# Fitting a minibinder to a bacterial DNA repair protein

The surface covered by this 63-residue minibinder is a largely hydrophobic patch of helices and loops, with exposed backbone available for hydrogen bonds. It belongs to a bacterial methylated-DNA--[protein]-cysteine S-methyltransferase.

Target sequence: MRAHSAKEDRNLPARGRRGAPRFTSEAVRHCLRDTAFGPVAVLWSAEVRAPGIVRILLSKPGLPAPRSLATQFSGSASSSCREIGLVLDRIEAFLCGEDIRFSLDTVRLDLCPPFQRRVLRAVHAIRRGRVGTYRLIAARADVPGGARATGTALATNPFPLVIPCHRVIRSDGSPGGYGGGAGMKRALLAMEGVVFHASGKVVLRKGAHPPDRPVPGFCG

Starting binder: MEEYRIDEYKLEEPRYVFYKVRLDGKIKSFVLVDKKEKKVIEIFSSNEKIKKAAEKLLKELGI

This is the structural model for those sequences.
Amino acid sequence: MRAHSAKEDRNLPARGRRGAPRFTSEAVRHCLRDTAFGPVAVLWSAEVRAPGIVRILLSKPGLPAPRSLATQFSGSASSSCREIGLVLDRIEAFLCGEDIRFSLDTVRLDLCPPFQRRVLRAVHAIRRGRVGTYRLIAARADVPGGARATGTALATNPFPLVIPCHRVIRSDGSPGGYGGGAGMKRALLAMEGVVFHASGKVVLRKGAHPPDRPVPGFCG
Amino acid sequence: MEEYRIDEYKLEEPRYVFYKVRLDGKIKSFVLVDKKEKKVIEIFSSNEKIKKAAEKLLKELGI
């Protein structure tokens, strides 16, 4: 039985359910990394076996990640370890255009509500250069017709980049929102080989991304 | 003192041009430019030194 001795109890979101979350006594730490899209913060804890990411904060226009960090996680200590450093190295490389695939083992999906978890797993399967629609993701999460609920679940994605929600677009090709801002979503998609019409909508190429049909794993 | 450089990130993209802003060989920011409007859409940095450097370099490119 592991003890919760590495307690970092400051400014964890006060999230209760019928029972306390099992790591509310767990120390939450942060590590900042400058990237080509501004600073990124990783919130993590080492309560269990290995360091696990509990949140990733992106910078966006008017709100750099250090400011979000200061307001949402003011009690977290600045700390890194080898495993978190390697994840941040991969995030930095990913944001420079390298073909990086992230393992779900690095993030605490267990902290997400069951529906959001299904949505995030479905999105994780979308490969670089491909897109999915909110409708298709909703179908994969066993809620056909639930595109709006899926959009809400993705708007609160705690693990952007690892869960590539920038690859989810509306059925008409419009990109939709993104936690790093609309410009970042467009830039990431363009960097991944996705092309835009002059209207700003994504060009849906025949045979590469069947946006209106369920696909196994969404990777095609 | 700081010698920022800018060069195109090659994309197969008809609408947008993407630039790398580098210092000491490392990419410090990107810039997204609308080819049609010949306008800067976003400089992806909140650091004022990087933003000013990028703006100056883009101006030298005629943007």

All structures and binding outcomes here are computed, with none measured in the lab. Each trial makes replacements in the running best, initially the starting binder, and is compared with it.

## The aromatic contacts and their neighbours

Trial 1 changes binder tyrosine 16 to glutamate. The tyrosine hydrogen-bonds to target Arg186 and rests against both that residue and Phe196. What is the verdict?

Prediction: Strongly detrimental. The binder has no reliable pose, and the running best stays. Glutamate could in principle pair with arginine, but that probably cannot make up for the ring's lost packing.

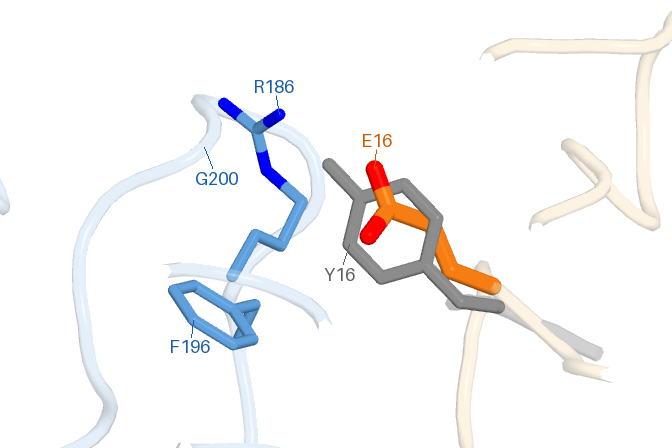
Tyrosine 16 to glutamate, overlaid on the earlier pose, with the old side chain gray, the new one orange, and target Arg186, Phe196 and Gly200 blue. Each close-up shows one of several predicted models, with close polar atoms joined by dashes; only those that persist from model to model count as bonds in the text.

Trial 2 changes binder leucine 11 to tryptophan and phenylalanine 44 to leucine. Both sit in loops, Leu11 against target Ala190 and Phe44 against target Phe37, Gly183, Met184 and Ala187. What verdict would you give the pair?

Prediction: Unfavourable; modelled binding falls sharply. No dependable pose emerges. Tryptophan may crowd its site, or leucine may underfill the space left by phenylalanine, but the effects cannot be separated.

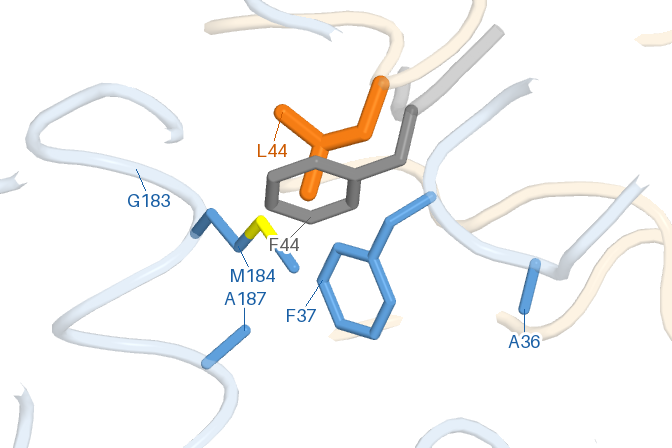
Phenylalanine 44 to leucine, beside target Phe37, Gly183, Met184 and Ala187.

Trial 3 changes binder phenylalanine 30 to glutamate and serine 46 to aspartate. Phe30, on the third strand, shares a backbone hydrogen bond with target Ala36 and contacts Ala36, Phe37, Cys96 and Met191. Ser46, in a loop, meets target Pro64. How would you characterise the outcome?

Prediction: Severely impaired binding. The variant cannot be placed with confidence. A charge among Phe30's nonpolar neighbours would plausibly be costly, though the aspartate may contribute too.

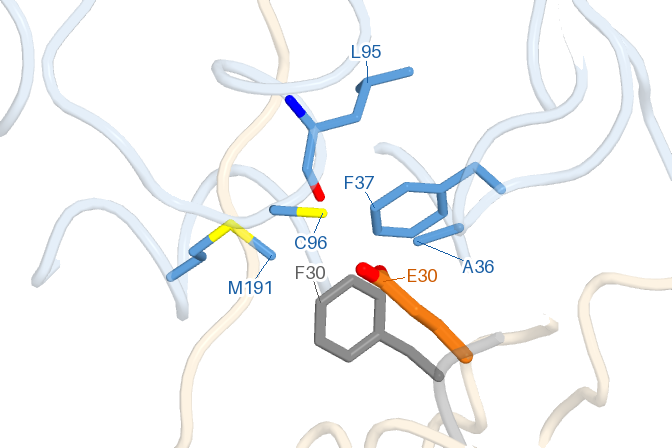
Phenylalanine 30 to glutamate, overlaid on the earlier pose near target Ala36, Phe37, Cys96 and Met191.

Trial 4 changes binder glutamate 12 to glutamine and phenylalanine 44 to valine. Loop residue Glu12 only grazes target Val195, while Phe44 lies between target Phe37 and the helix carrying Met184. Is binding preserved, improved or reduced?

Prediction: Greatly reduced. The pose is again uncertain, and the starting binder remains the running best. Together with trial 2, this suggests that smaller side chains suit position 44 poorly, although neither trial isolates that change.

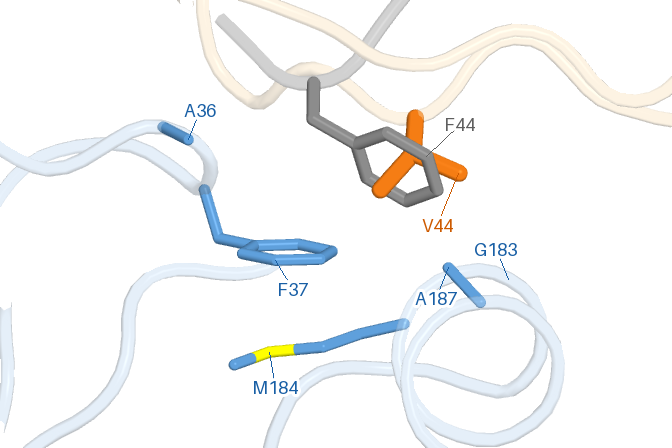
Phenylalanine 44 to valine, with target Phe37, Gly183, Met184 and Ala187.

## Around the loop before the second strand

Trial 5 changes binder glutamate 13 to asparagine. The glutamate hydrogen-bonds to the backbone of target Phe196. What would you expect this to do to binding strength, if anything?

Prediction: Probably strengthen it, and by a lot. Asn13 bonds to the backbone of target Val194 instead. Its shorter, neutral side chain can both donate and accept hydrogen bonds, which may suit this target loop better. The variant becomes the running best.

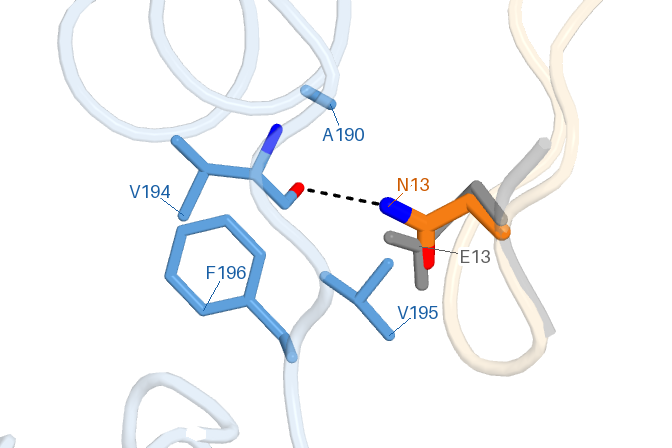
Glutamate 13 to asparagine, alongside target Ala190, Val194, Val195 and Phe196.

Trial 6 changes binder tyrosine 9 to phenylalanine and arginine 15 to lysine. Tyr9 leans on target Met191. Arg15 contacts target Phe196 and Ala198, hydrogen-bonding to the latter's backbone. Does the binder bind better with these replacements?

Prediction: Yes, better. Phe9 still meets Met191, and Lys15 keeps arginine's contacts while adding target Gly200. Shedding a hydroxyl beside methionine may help, as may lysine's slimmer tip, but neither can take sole credit. Both are carried forward.

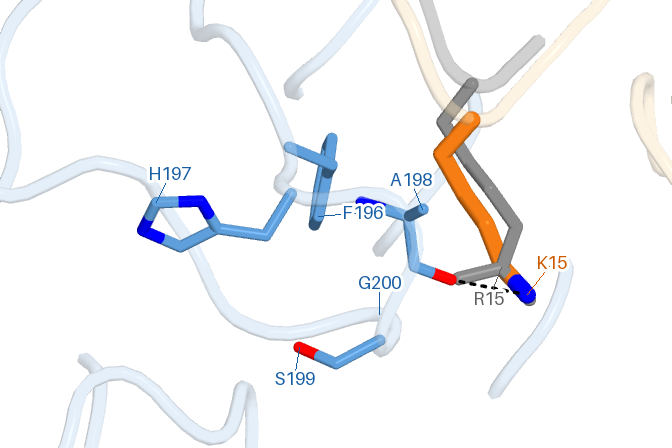
Arginine 15 to lysine, beside the target stretch from Phe196 to Gly200.

## In and around the second and third strands

Trial 7 changes binder lysine 10 to serine in the loop and lysine 26 to arginine on the third strand. Neither lysine touches the target consistently in the running best. What is the verdict?

Prediction: Detrimental. The new residues make no lasting contact either, but binder Leu32 loses its packing against target Ala187. The contacts at the replaced positions do not explain this, and both lysines stay.

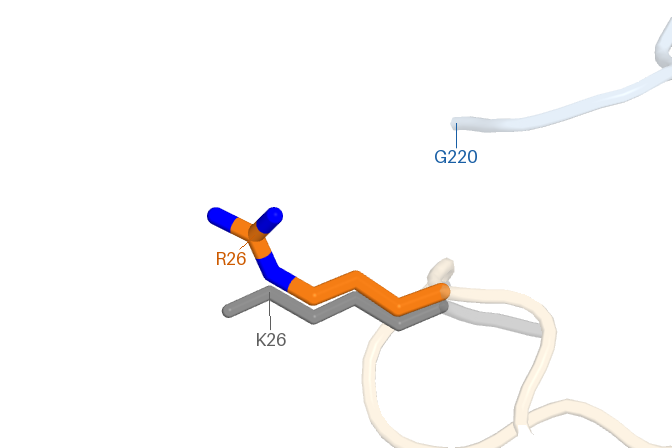
Lysine 26 to arginine, shown with target Gly220.

Trial 8 changes binder phenylalanine 18 to leucine. This second-strand ring touches target Phe37, Ala187 and Met191. What verdict would you give the replacement?

Prediction: Favourable; computed binding goes up. Leu18 keeps only the Met191 contact, while binder Phe9 gains one with target Gly97. A smaller hydrophobic side chain may let the neighbouring parts settle more comfortably. Leu18 joins the running best.

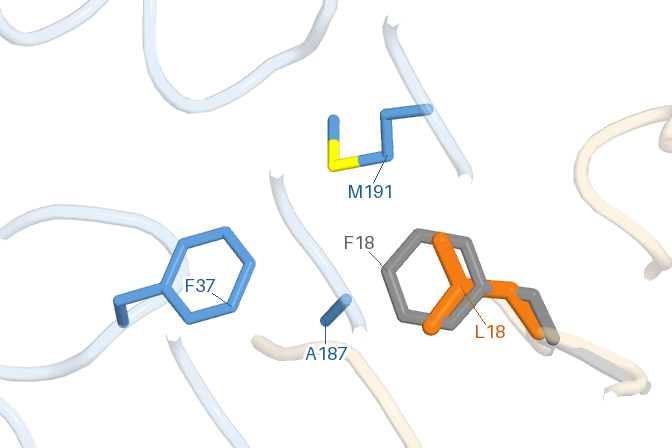
Phenylalanine 18 to leucine, facing target Phe37, Ala187 and Met191.

Trial 9 changes binder isoleucine 27 to valine. Ile27 reaches from the third strand to target Cys96. How would you characterise the outcome?

Prediction: Essentially unchanged binding. Val27 only brushes target Ala36 and Cys96, suggesting that close packing here contributes little. The running best keeps isoleucine.

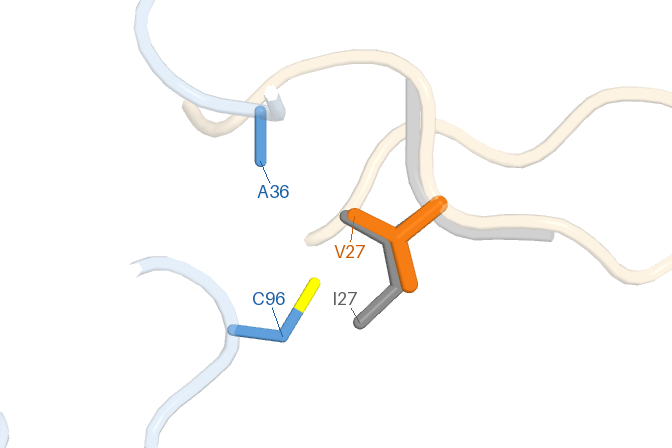
Isoleucine 27 to valine, near target Ala36 and Cys96.

Trial 10 changes binder lysine 28 to alanine. The lysine, next along the strand, makes glancing contact with target Thr35 and Ala36. Is binding preserved, improved or reduced?

Prediction: Preserved. Alanine makes the same faint contacts, so the long, charged side chain seems dispensable. With no clear gain, the replacement is not kept.

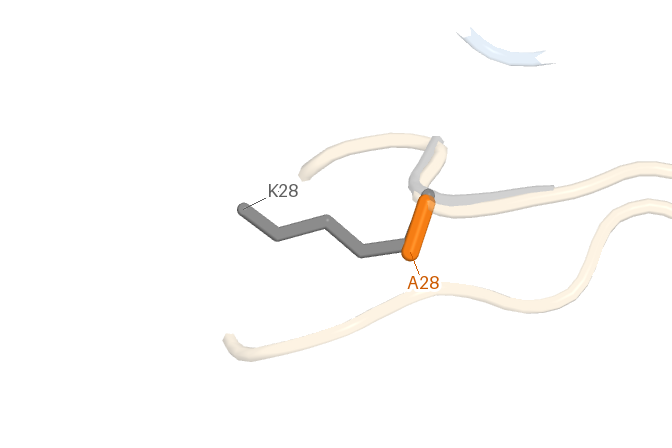
Lysine 28 to alanine, with no target residue close enough to draw.

## The loop after the fourth strand, and the strands before it

Trial 11 changes binder serine 46 to asparagine. In the running best, the serine just skims target Pro64. What, if anything, would you expect to happen to binding strength?

Prediction: Probably nothing much. Asn46 packs against Pro64 and hydrogen-bonds to the backbone of target Lys60 and Gly62. Those bonds may do little more than replace bonds to water. Serine stays.

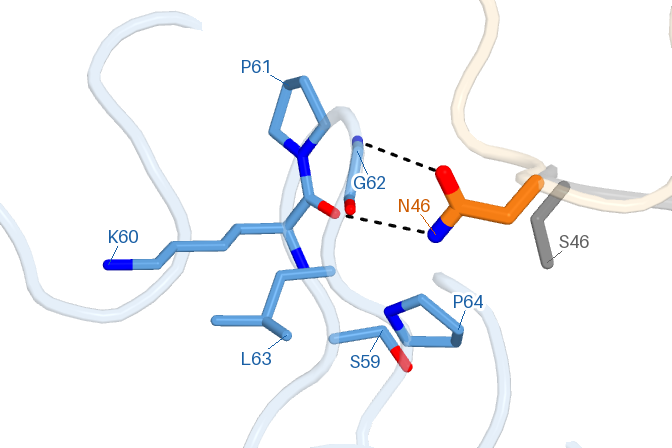
Serine 46 to asparagine, beside the target stretch from Ser59 to Pro64.

Trial 12 changes binder phenylalanine 44 to tyrosine. The existing ring sits among target Phe37, Gly183, Met184 and Ala187. Does the binder bind better with this replacement?

Prediction: No, worse. Tyr44 keeps those neighbours and adds hydrogen bonds to the backbone of Gly183 and Met184, while binder Lys15 loses touch with target Gly200. The site appears to fit phenylalanine closely, so accommodating a hydroxyl may cost more than its bonds return. Phe44 remains.

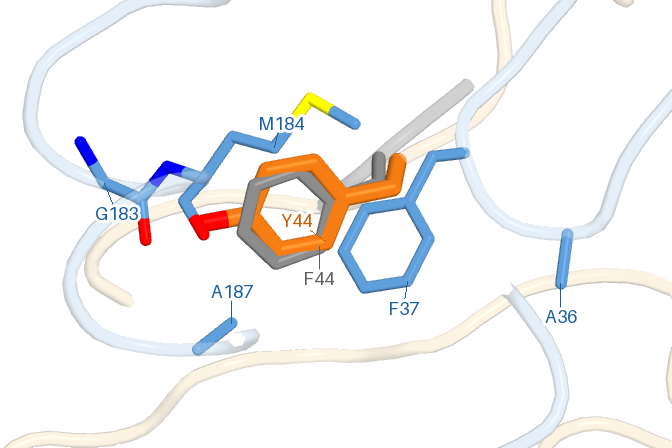
Phenylalanine 44 to tyrosine, among target Phe37, Gly183, Met184 and Ala187.

Trial 13 changes binder phenylalanine 30 to leucine. Phe30 still pairs backbones with target Ala36 and lies against Ala36, Phe37, Cys96 and Met191. What is the verdict?

Prediction: Neutral. Leu30 retains the backbone bond and the packing with Ala36 and Phe37, but loses Cys96 and Met191. Read alongside trial 3, this suggests that hydrophobic character matters more here than a ring. The running best is unchanged.

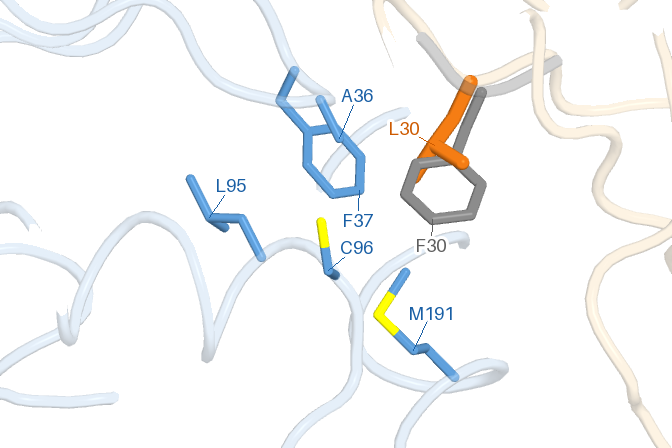
Phenylalanine 30 to leucine, with target Ala36, Phe37, Cys96 and Met191.

Trial 14 changes binder phenylalanine 9 to asparagine and phenylalanine 44 to tryptophan. Phe9 covers target Gly97 and Met191, and Phe44 occupies its site between target Phe37 and the helix. What verdict would you give the pair?

Prediction: Unfavourable; expected binding drops steeply. Asn9 hardly reaches Met191. Trp44 keeps the old ring's partners, while binder Ser46 gains contact with target Asp34 and a hydrogen bond to the backbone of target Thr35. Lost hydrophobic packing, a shift forced by the larger ring, or both could be responsible. Neither replacement is kept.

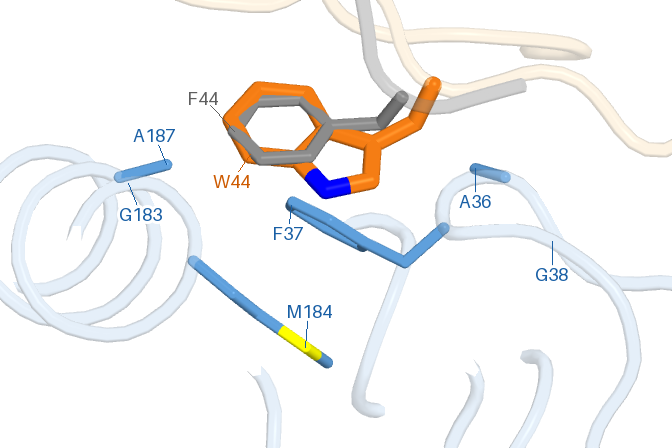
Phenylalanine 44 to tryptophan, near target Phe37, Gly38, Gly183, Met184 and Ala187.

Trial 15 changes binder tyrosine 19 to phenylalanine, at a second-strand position with no persistent target contact. How would you characterise the outcome?

Prediction: Roughly unchanged binding. Phe19 does not engage the target either, so the hydroxyl probably matters little to the interface. Tyrosine stays.

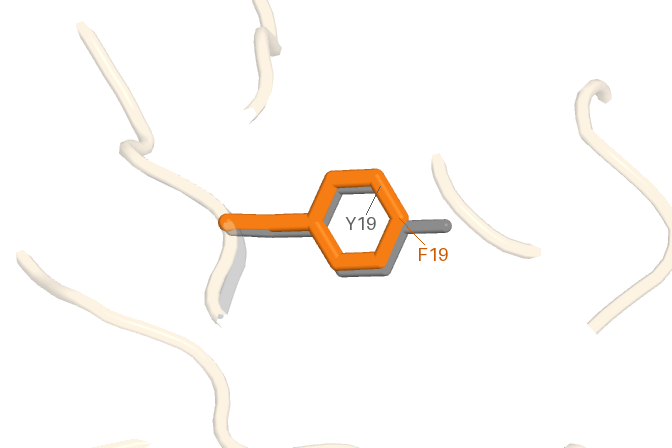
Tyrosine 19 to phenylalanine, with no target residue near enough to show.

## The whole interface

The overall best is the design from trial 8, carrying Phe9, Asn13, Lys15 and Leu18. It is predicted to bind far better than the start, and its interface is modelled with confidence.

Final binder: MEEYRIDEFKLENPKYVLYKVRLDGKIKSFVLVDKKEKKVIEIFSSNEKIKKAAEKLLKELGI

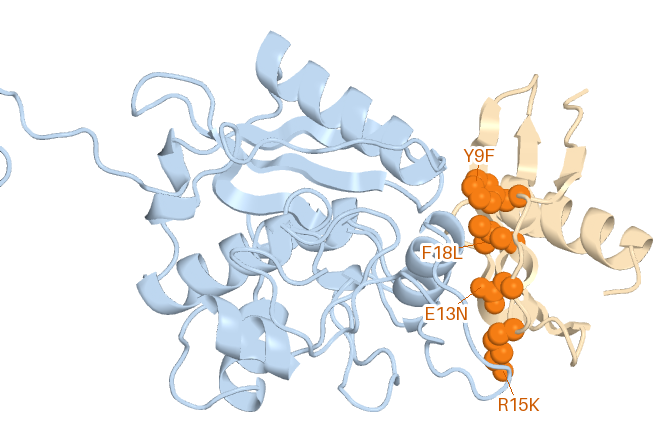
The final complex, with the target pale blue, the binder pale orange, and side chains that differ from the start as orange spheres.

The predictions favour a well-fitted hydrophobic face over target Phe37, Ala187 and Met191. On the binder, that means phenylalanine at 44, leucine rather than phenylalanine at 18, either of those at 30, and probably phenylalanine at 9. Beside this face, they favour binder Tyr16 against target Arg186 and Phe196, and binder Asn13 bonded to the backbone of target Val194. Binder Lys15 fits along the same target loop, though its predicted benefit is seen only together with Phe9.

Binder positions 19, 27, 28 and 46 tolerate the single replacements tried. The predictions argue against glutamate at 16 and tyrosine at 44. Paired replacements also caution against a charge at 30, smaller or larger side chains at 44, and changing Lys10 and Lys26, the latter of which forms a salt bridge with target Glu92 in the final model. On this surface, extra hydrogen bonds alone do not ensure better predicted binding.